Designing a nanobody against an Acetobacteraceae response regulator

The target, a response regulator from Acetobacteraceae: MDNRVLAGRVVLVADDEPMILEILAEHCASLDMTVFEAGDGVQALRLVEARPEIEIVVTDVRMPGLDGPSLVERASSIRPDLKVIFVTGYTTYRSSVWPILRKPFDLDQLETALCRALTEAGSTQE

The starting nanobody, numbered sequentially along its chain: DVQLVESGGGLVQPGGSLRLSCAASESIFLSDIMAWYRQGPGEQRELVAVILNRGRTVYADSVKGRFTISRDNAKNMVYLLMSNLRPEDTAVYYCNRIFYEPWGQGTQVTVSS

Modelled complex:
Amino acid sequence: MDNRVLAGRVVLVADDEPMILEILAEHCASLDMTVFEAGDGVQALRLVEARPEIEIVVTDVRMPGLDGPSLVERASSIRPDLKVIFVTGYTTYRSSVWPILRKPFDLDQLETALCRALTEAGSTQE
Amino acid sequence: DVQLVESGGGLVQPGGSLRLSCAASESIFLSDIMAWYRQGPGEQRELVAVILNRGRTVYADSVKGRFTISRDNAKNMVYLLMSNLRPEDTAVYYCNRIFYEPWGQGTQVTVSS
Repeated sequence: MDNRVLAGRVVLVADDEPMILEILAEHCASLDMTVFEAGDGVQALRLVEARPEIEIVVTDVRMPGLDGPSLVERASSIRPDLKVIFVTGYTTYRSSVWPILRKPFDLDQLETALCRALTEAGSTQE
Repeated sequence: DVQLVESGGGLVQPGGSLRLSCAASESIFLSDIMAWYRQGPGEQRELVAVILNRGRTVYADSVKGRFTISRDNAKNMVYLLMSNLRPEDTAVYYCNRIFYEPWGQGTQVTVSS
């Protein structure tokens, strides 16, 4: 996979654990991506609405208030072309539409998932 | 093969200082994010401090301003300088790369008068 496809691409990272959010955001920034951060699903949805340049959302499944699946459902209604990757800890959450990275995962796996999602238009299946 | 060796723990009085060291095998230490965790008696392991490969650091609120994480990439070493220690800092301290499951033995820090 050509990692140059990530440079300049725009990602929103949503996670309610501040240290995890910063780690994920810093990793995406190290790939030369433009990174937006949200500490909860409501903030994330506001950013999707306000920032049409966001191409992909990397979101935790469990967040207080508006959780990841609810965020994605609303965001996809507004932006049907928006790409999604779920990142989840100990949940058994399943999605037939969006990729899921289950913690613990290697940060290289996140890079691979980002590349796949952003270069394979219309392919969101496992 | 993969090894994490923590050291530098001990018994210290409240207000005291300790410097923990972590030797990691080259396969762990690479350009990845390194961290210190701790596990107090009867508690779950918690993330304490993180250092990114370019030196930026992130801390848990409970230790911010008192603990300093650093790394020496040439020696594959990570350090945790702990100052102004409190009894609630008593724990086994572990280093690891972030999101990595194999753990070392850890090093015990005990803060009591």

All structures and binding outcomes here are computed predictions, and none has been measured.

Round 1. Does Val58Ile/Glu101Arg compromise the nanobody's recognition of the target? Prediction: No, recognition is about the same. In the starting design, Val58 in CDR2 rests against target Met19 and Glu22, and Glu101 in CDR3 against target Pro104. The variant cannot be placed reliably on the target, so its contacts offer no explanation. The starting design remains the incumbent, the best so far and the base for further mutations.

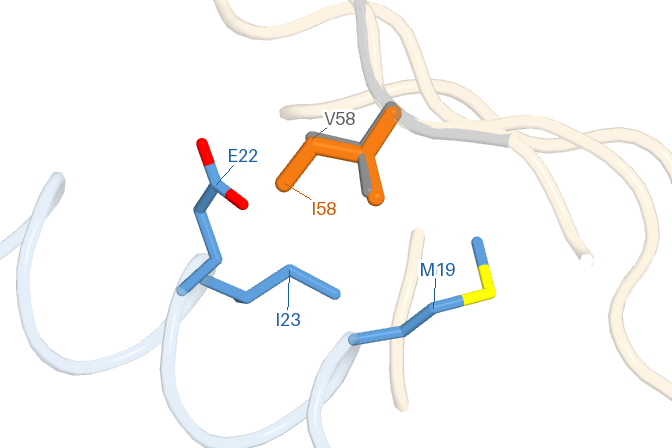
Val58Ile, overlaid on the earlier pose, with the old side chain gray, the new one orange, and target Met19, Glu22 and Ile23 blue. Each close-up shows one of several predicted models, with close polar atoms joined by dashes; the description keeps to bonds found in a majority of the models.

Round 2. How does Ile33Glu/Arg56Lys stack up against the incumbent on binding? Prediction: Ahead of it, and both mutations are kept. In CDR1, Glu33 preserves isoleucine's contact with target Leu107, though it sits near the like charge of target Asp108. In CDR2, Arg56 forms salt bridges with target Glu22 and Glu26, while lysine pairs only with Glu26 and lies against it. Binder Val58 gains target Ile23, and binder Glu101 loosens from target Pro104. These mixed changes do not clearly explain the gain.

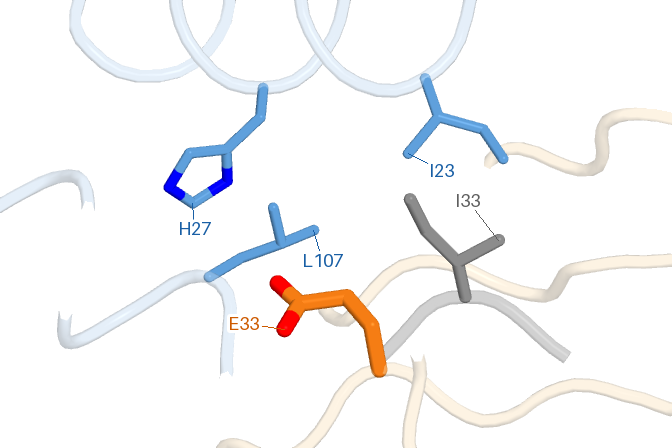
Ile33Glu beside target Ile23, His27 and Leu107.

Round 3. Rank Phe99Met against the incumbent: which binds more strongly? Prediction: The incumbent, by a wide margin. Phe99 in CDR3 nestles against target Ile20 and Phe105, and with methionine there is no dependable binding pose. Since methionine is also hydrophobic, this lone mutation suggests that the site needs the shape and rigidity of the ring as well as a nonpolar surface.

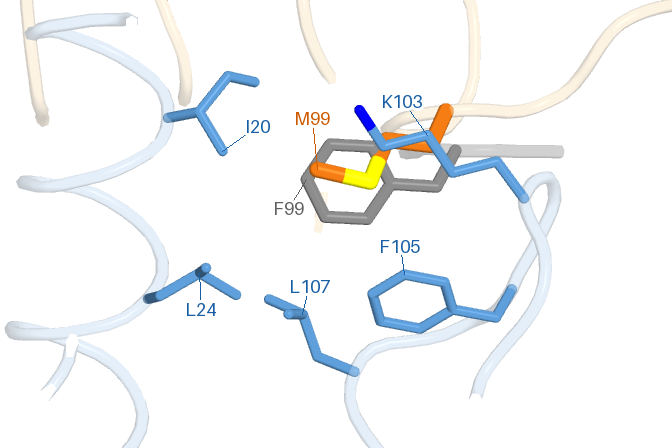
Phe99Met among target Ile20, Leu24, Phe105 and Leu107.

Round 4. True or false: Asp32Thr/Phe99Asn would boost affinity. Prediction: False; affinity goes down, and the incumbent stays. Threonine removes a CDR1 negative charge lying near target Asp106 and Asp108, but makes no lasting contact. Nor does Asn99, which gives up the ring's packing against target Ile20 and Phe105. That loss probably outweighs any relief from repulsion.

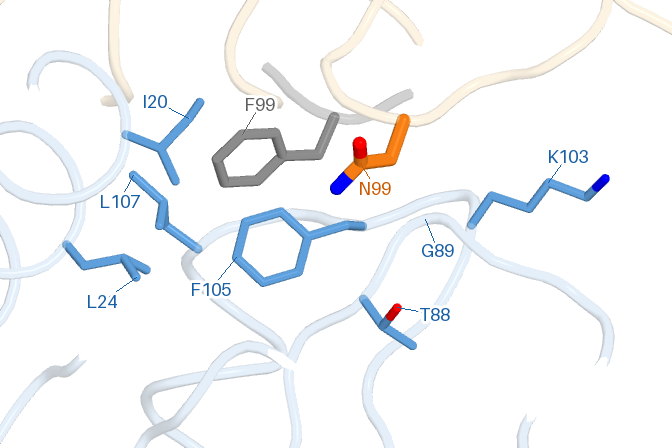
Phe99Asn with target Ile20, Lys103, Phe105 and Leu107.

Round 5. Does Phe99Asp/Glu101Tyr compromise recognition? Prediction: Yes, severely, and both mutations are dropped. The incumbent's Glu101 only grazes target Lys103 and Pro104, whereas its Phe99 sits against target Ile20 and Phe105. The variant's placement is uncertain. Putting a carboxylate on that hydrophobic patch is a likely cost, although the tyrosine's share cannot be separated.

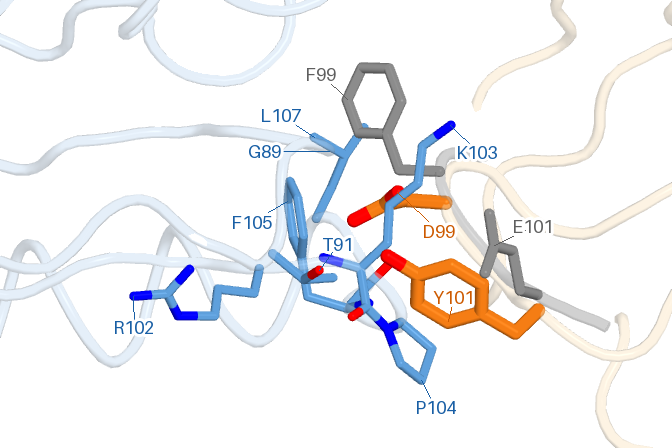
Phe99Asp/Glu101Tyr, overlaid on the earlier pose, near target Lys103, Pro104 and Phe105.

Round 6. How does Tyr59Asn/Tyr100Phe compare with the incumbent on binding? Prediction: Behind it, so neither mutation is kept. CDR2 position 59 only brushes target Met19 with either side chain. In CDR3, Tyr100 leans on target Pro104, but phenylalanine finds no steady partner, and binder Val58 also loses target Ile23. Thinner packing in both loops may account for the decline.

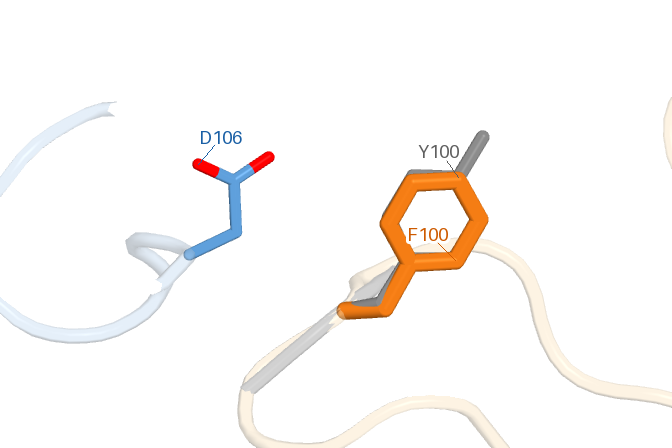
Tyr100Phe near target Asp106, with the old binder overlaid on the new pose.

Round 7. Which binds more strongly, Glu33Trp/Phe99Ile or the incumbent? Prediction: The incumbent, which stays. Its Glu33 contacts target Leu107 and its Phe99 contacts target Ile20 and Phe105, while the variant has no trustworthy pose. Tryptophan may be too bulky, or branched isoleucine a poor substitute for a flat ring, but the pair cannot tell us which.

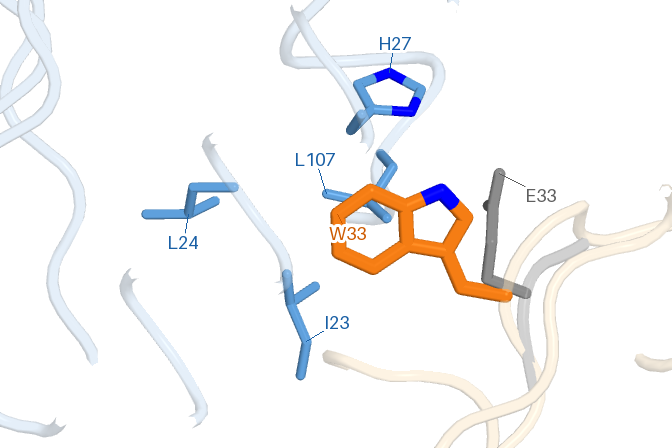
Glu33Trp, overlaid on the earlier pose, beside target Ile23, Leu24, His27 and Leu107.

Round 8. True or false: Val58His/Tyr100Ile would raise affinity. Prediction: False; affinity falls, and the pair is discarded. Binder Val58 lies against Met19, Glu22 and Ile23 on a target helix, and binder Tyr100 against Pro104 in a target loop. The variant cannot be positioned with confidence. A polar histidine may suit that largely nonpolar helix patch poorly, though either mutation could be responsible.

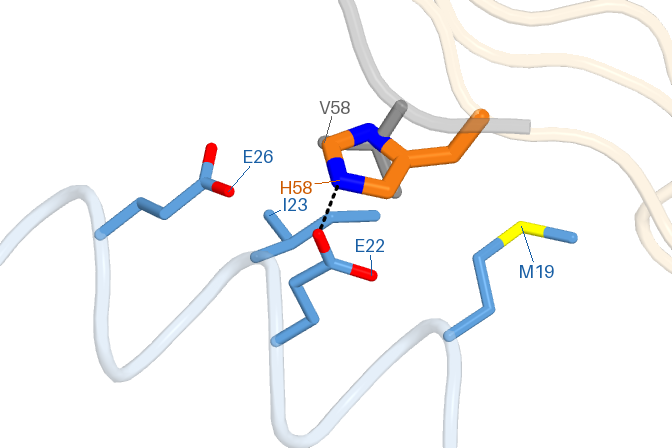
Val58His facing target Met19, Glu22, Ile23 and Glu26.

Round 9. Does Leu52Met/Val58Ile compromise recognition? Prediction: No, recognition improves, and this variant becomes the incumbent. In CDR2, Leu52 reaches only target Glu26, while the longer, flexible methionine spans Ile23, Glu26 and His27. Ile58 keeps valine's partners, target Met19, Glu22 and Ile23. Elsewhere, binder Glu101 gains a hydrogen bond to target Tyr90, and binder Glu33 is no longer close to target Asp108. Methionine's wider coverage of the helix is a plausible reason, though it is not tested alone.

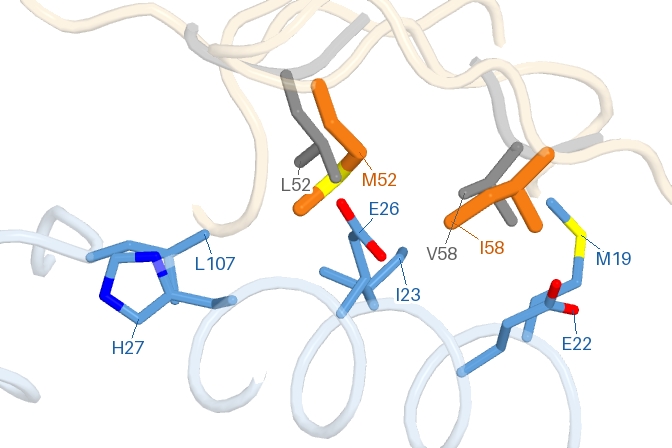
Leu52Met/Val58Ile along target Met19, Glu22, Ile23, Glu26 and His27.

Round 10. How does Glu33Gln/Met52Leu stack up against the incumbent on binding? Prediction: Far behind it, and the incumbent stands. Leu52 gives up methionine's hold on target Ile23, Glu26 and His27 and merely skims Leu107. Where Glu33 packs against target Leu107, Gln33 makes only glancing contact with it and Asp106. Binder Arg54 also loses target Ser30, and binder Lys56 its salt bridge to target Glu26, suggesting that CDR2 loosens from the helix.

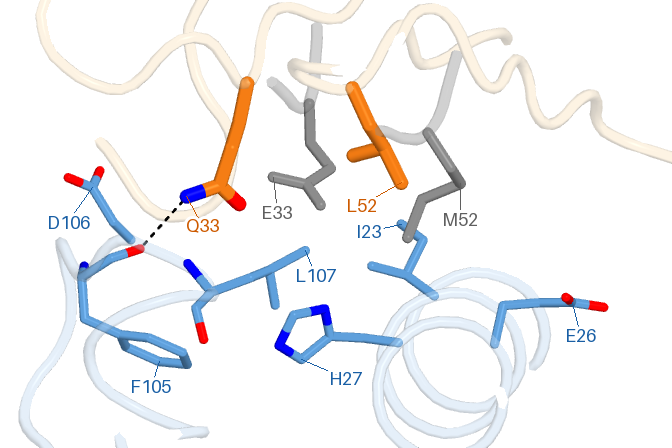
Glu33Gln/Met52Leu with target Ile23, Glu26, His27, Asp106 and Leu107.

Round 11. Rank Tyr100Leu against the incumbent: which binds more strongly? Prediction: The variant appears stronger, and it takes over. By now Tyr100 hardly reaches target Pro104, whereas leucine fits against both Pro104 and Phe105. Binder Ile98 gains target Leu107 and binder Phe99 gains target Ile23, although binder Lys56 loses its salt bridge to target Glu26. The gain belongs to this single mutation, perhaps because a compact nonpolar side chain lets CDR3 settle more closely.

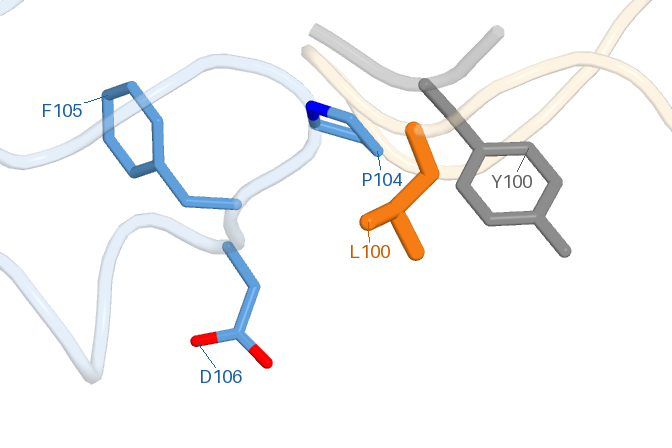
Tyr100Leu beside target Pro104, Phe105 and Asp106.

Round 12. True or false: Ser31Glu/Asp32Ser/Asn53Arg would boost affinity. Prediction: True, affinity goes up, and all three are carried forward. CDR1 positions 31 and 32 have no persistent target contact before or after. In CDR2, Asn53 only brushes target Ser30, but arginine reaches a salt bridge with target Asp108. Binder Phe99 also picks up target Leu24. The new charge pair is the most visible explanation, though the CDR1 mutations may help indirectly.

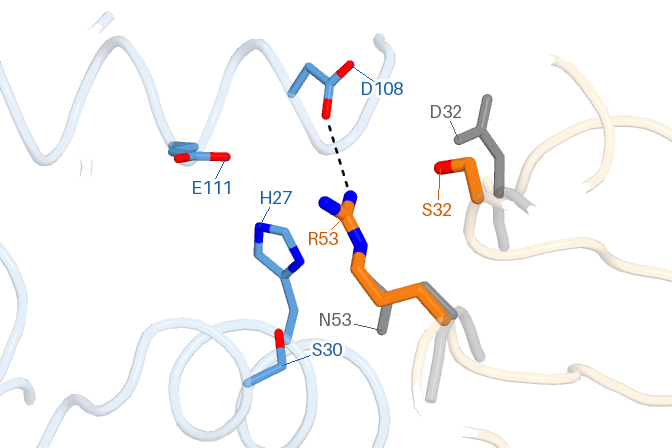
Asp32Ser/Asn53Arg with target His27, Ser30, Asp108 and Glu111.

Round 13. Does Glu33Gln/Ile98Val compromise recognition? Prediction: No, recognition improves, and both join the incumbent. Like the glutamate it replaces, Gln33 hydrogen-bonds to target His27 and touches Leu107. Val98 in CDR3 retains isoleucine's packing with target Ile23 and Leu107. Binder Arg97 gains a salt bridge to target Asp108, and binder Leu100 a contact with target Asp106. Shedding a negative charge near these acids may help. Glu33Gln also appears in round 10, so that setback probably reflects its partner mutation or the different background.

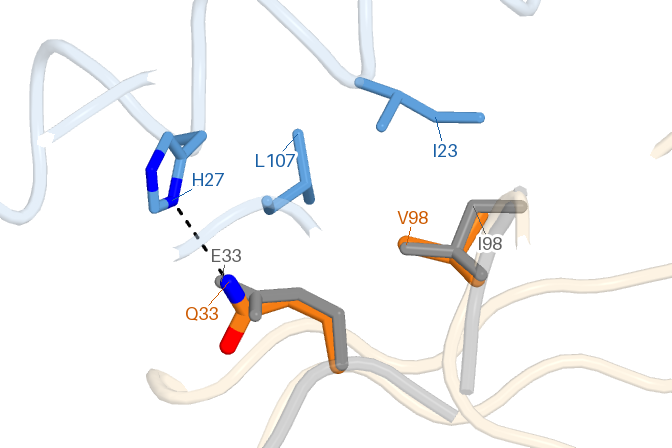
Glu33Gln/Ile98Val near target Ile23, His27 and Leu107.

Round 14. Where does Gln33Phe/Glu101Asp stand against the incumbent on binding? Prediction: Roughly level, so the incumbent is retained. Phe33 still meets target Leu107 but cannot make glutamine's hydrogen bond to target His27. Asp101 keeps glutamate's contact with target Pro104 and adds a hydrogen bond to target Tyr90, which the incumbent by now lacks. The loss and the gain may offset each other.

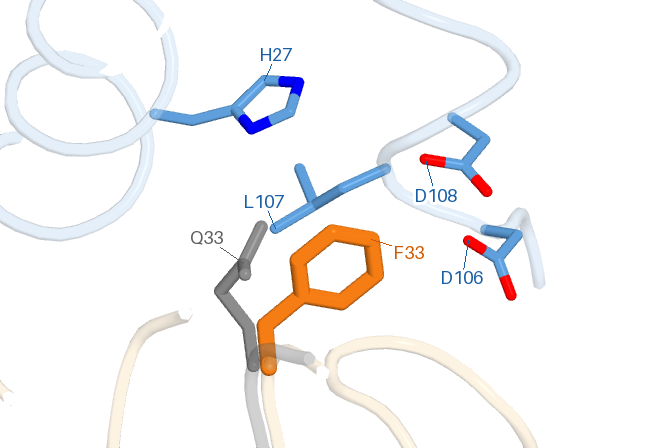
Gln33Phe beside target His27, Asp106, Leu107 and Asp108.

Round 15. Which binds more strongly, Val50Ile/Lys56Phe/Tyr59Phe or the incumbent? Prediction: The incumbent, by far. In CDR2, Ile50 adds target Met19 to valine's contact with Ile23, and position 59 still only grazes Met19. Phe56 stays against target Glu26 but forfeits lysine's current packing and salt bridge with Glu22. Binder Arg54 trades its salt bridge with target Glu26 for a hydrogen bond to the target's Ser30 backbone, and binder Arg97 loses its bridge to target Asp108. The lost charge pairs seem to outweigh the added packing.

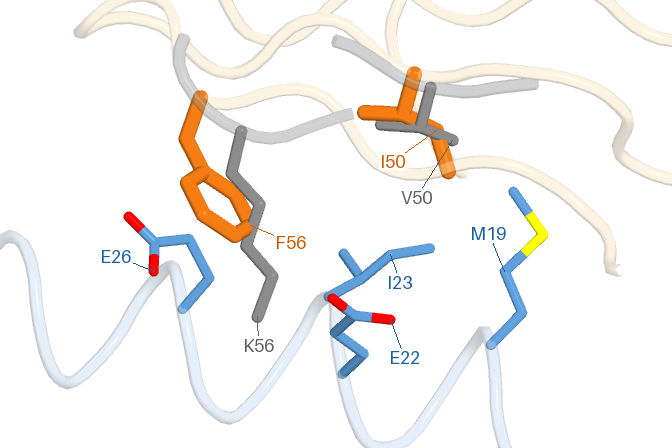
Val50Ile/Lys56Phe facing target Met19, Glu22, Ile23 and Glu26.

Round 16. True or false: Met52Leu/Gly55Asp would increase affinity. Prediction: False; affinity drops, and neither is adopted. Leu52 keeps target Glu26 but loses Ile23 and His27. CDR2 position 55 has no stable target contact either way, yet binder Arg54 and Lys56 lose their salt bridges to target Glu26 and Glu22, respectively. The result echoes round 10 in favoring methionine, although aspartate could also reshape the loop or offset its positive charge.

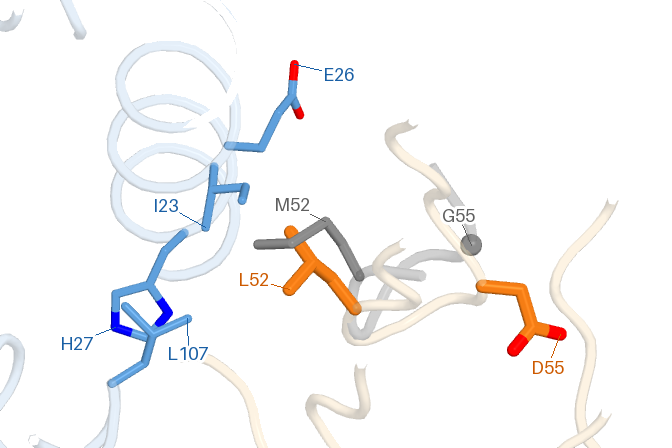
Met52Leu/Gly55Asp with target Ile23, Glu26, His27 and Leu107.

Round 17. Does Lys56Asn/Tyr59Ile/Phe99Asp compromise recognition? Prediction: Yes, severely, and the incumbent is unchanged. Binder Phe99 now lies among target Ile20, Ile23, Lys103, Phe105 and Leu107, with a hydrogen bond between its backbone and that of Phe105. Binder Lys56 lies along target Glu22 and Glu26, pairing with Glu22, while binder Tyr59 only skims target Met19. No reliable pose emerges for the variant. Losing a charge pair while putting an acid into a hydrophobic site is the likely cause.

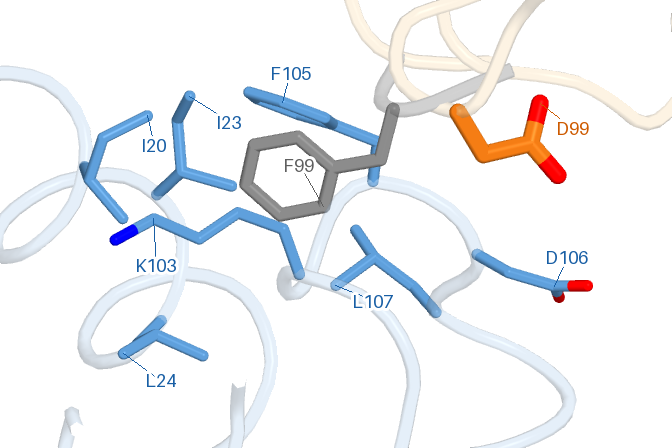
Phe99Asp among target Ile20, Ile23, Lys103, Phe105 and Leu107.

Which design comes out best? The incumbent from round 13 is predicted to bind far better than the start, with a confidently modelled interface. It carries Ser31Glu/Asp32Ser/Ile33Gln/Leu52Met/Asn53Arg/Arg56Lys/Val58Ile/Ile98Val/Tyr100Leu.

Its sequence: DVQLVESGGGLVQPGGSLRLSCAASESIFLESQMAWYRQGPGEQRELVAVIMRRGKTIYADSVKGRFTISRDNAKNMVYLLMSNLRPEDTAVYYCNRVFLEPWGQGTQVTVSS

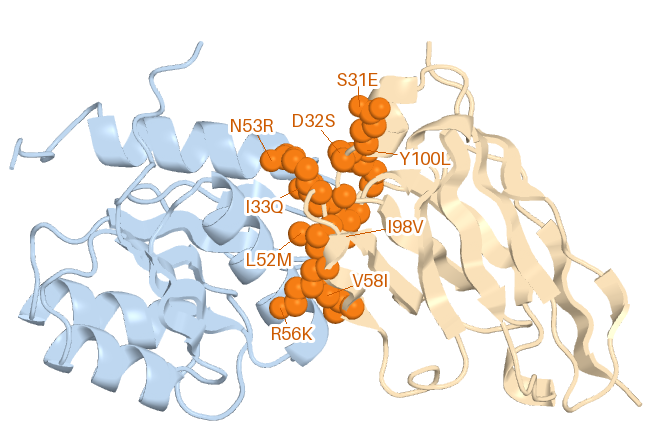
The final complex, with the target pale blue, the binder pale orange and side chains that differ from the start as orange spheres.

What does this target want from a binder? The predictions favor a hydrophobic center built on binder Phe99, set between the target's Ile20 and Ile23 and its Phe105 and Leu107, and flanked by compact nonpolar side chains, Val98 and Leu100. Along the target helix from Met19 to His27, they favor methionine at binder position 52, with aliphatic support from Val50, Ile58 and framework Leu47.

Around that center, they favor positive charge: binder Arg54 and Lys56 facing target Glu26 and Glu22, and binder Arg53 and Arg97 facing the target's Asp106 and Asp108 patch. Binder position 33 is more tolerant, with glutamine offering an uncharged hydrogen bond to target His27.

What should a design avoid? Above all, the predictions disfavor replacing Phe99, since every variant that does so falls behind. They also weigh against returning binder position 52 to leucine or removing the positive charge at 56, although those changes appear only alongside other mutations.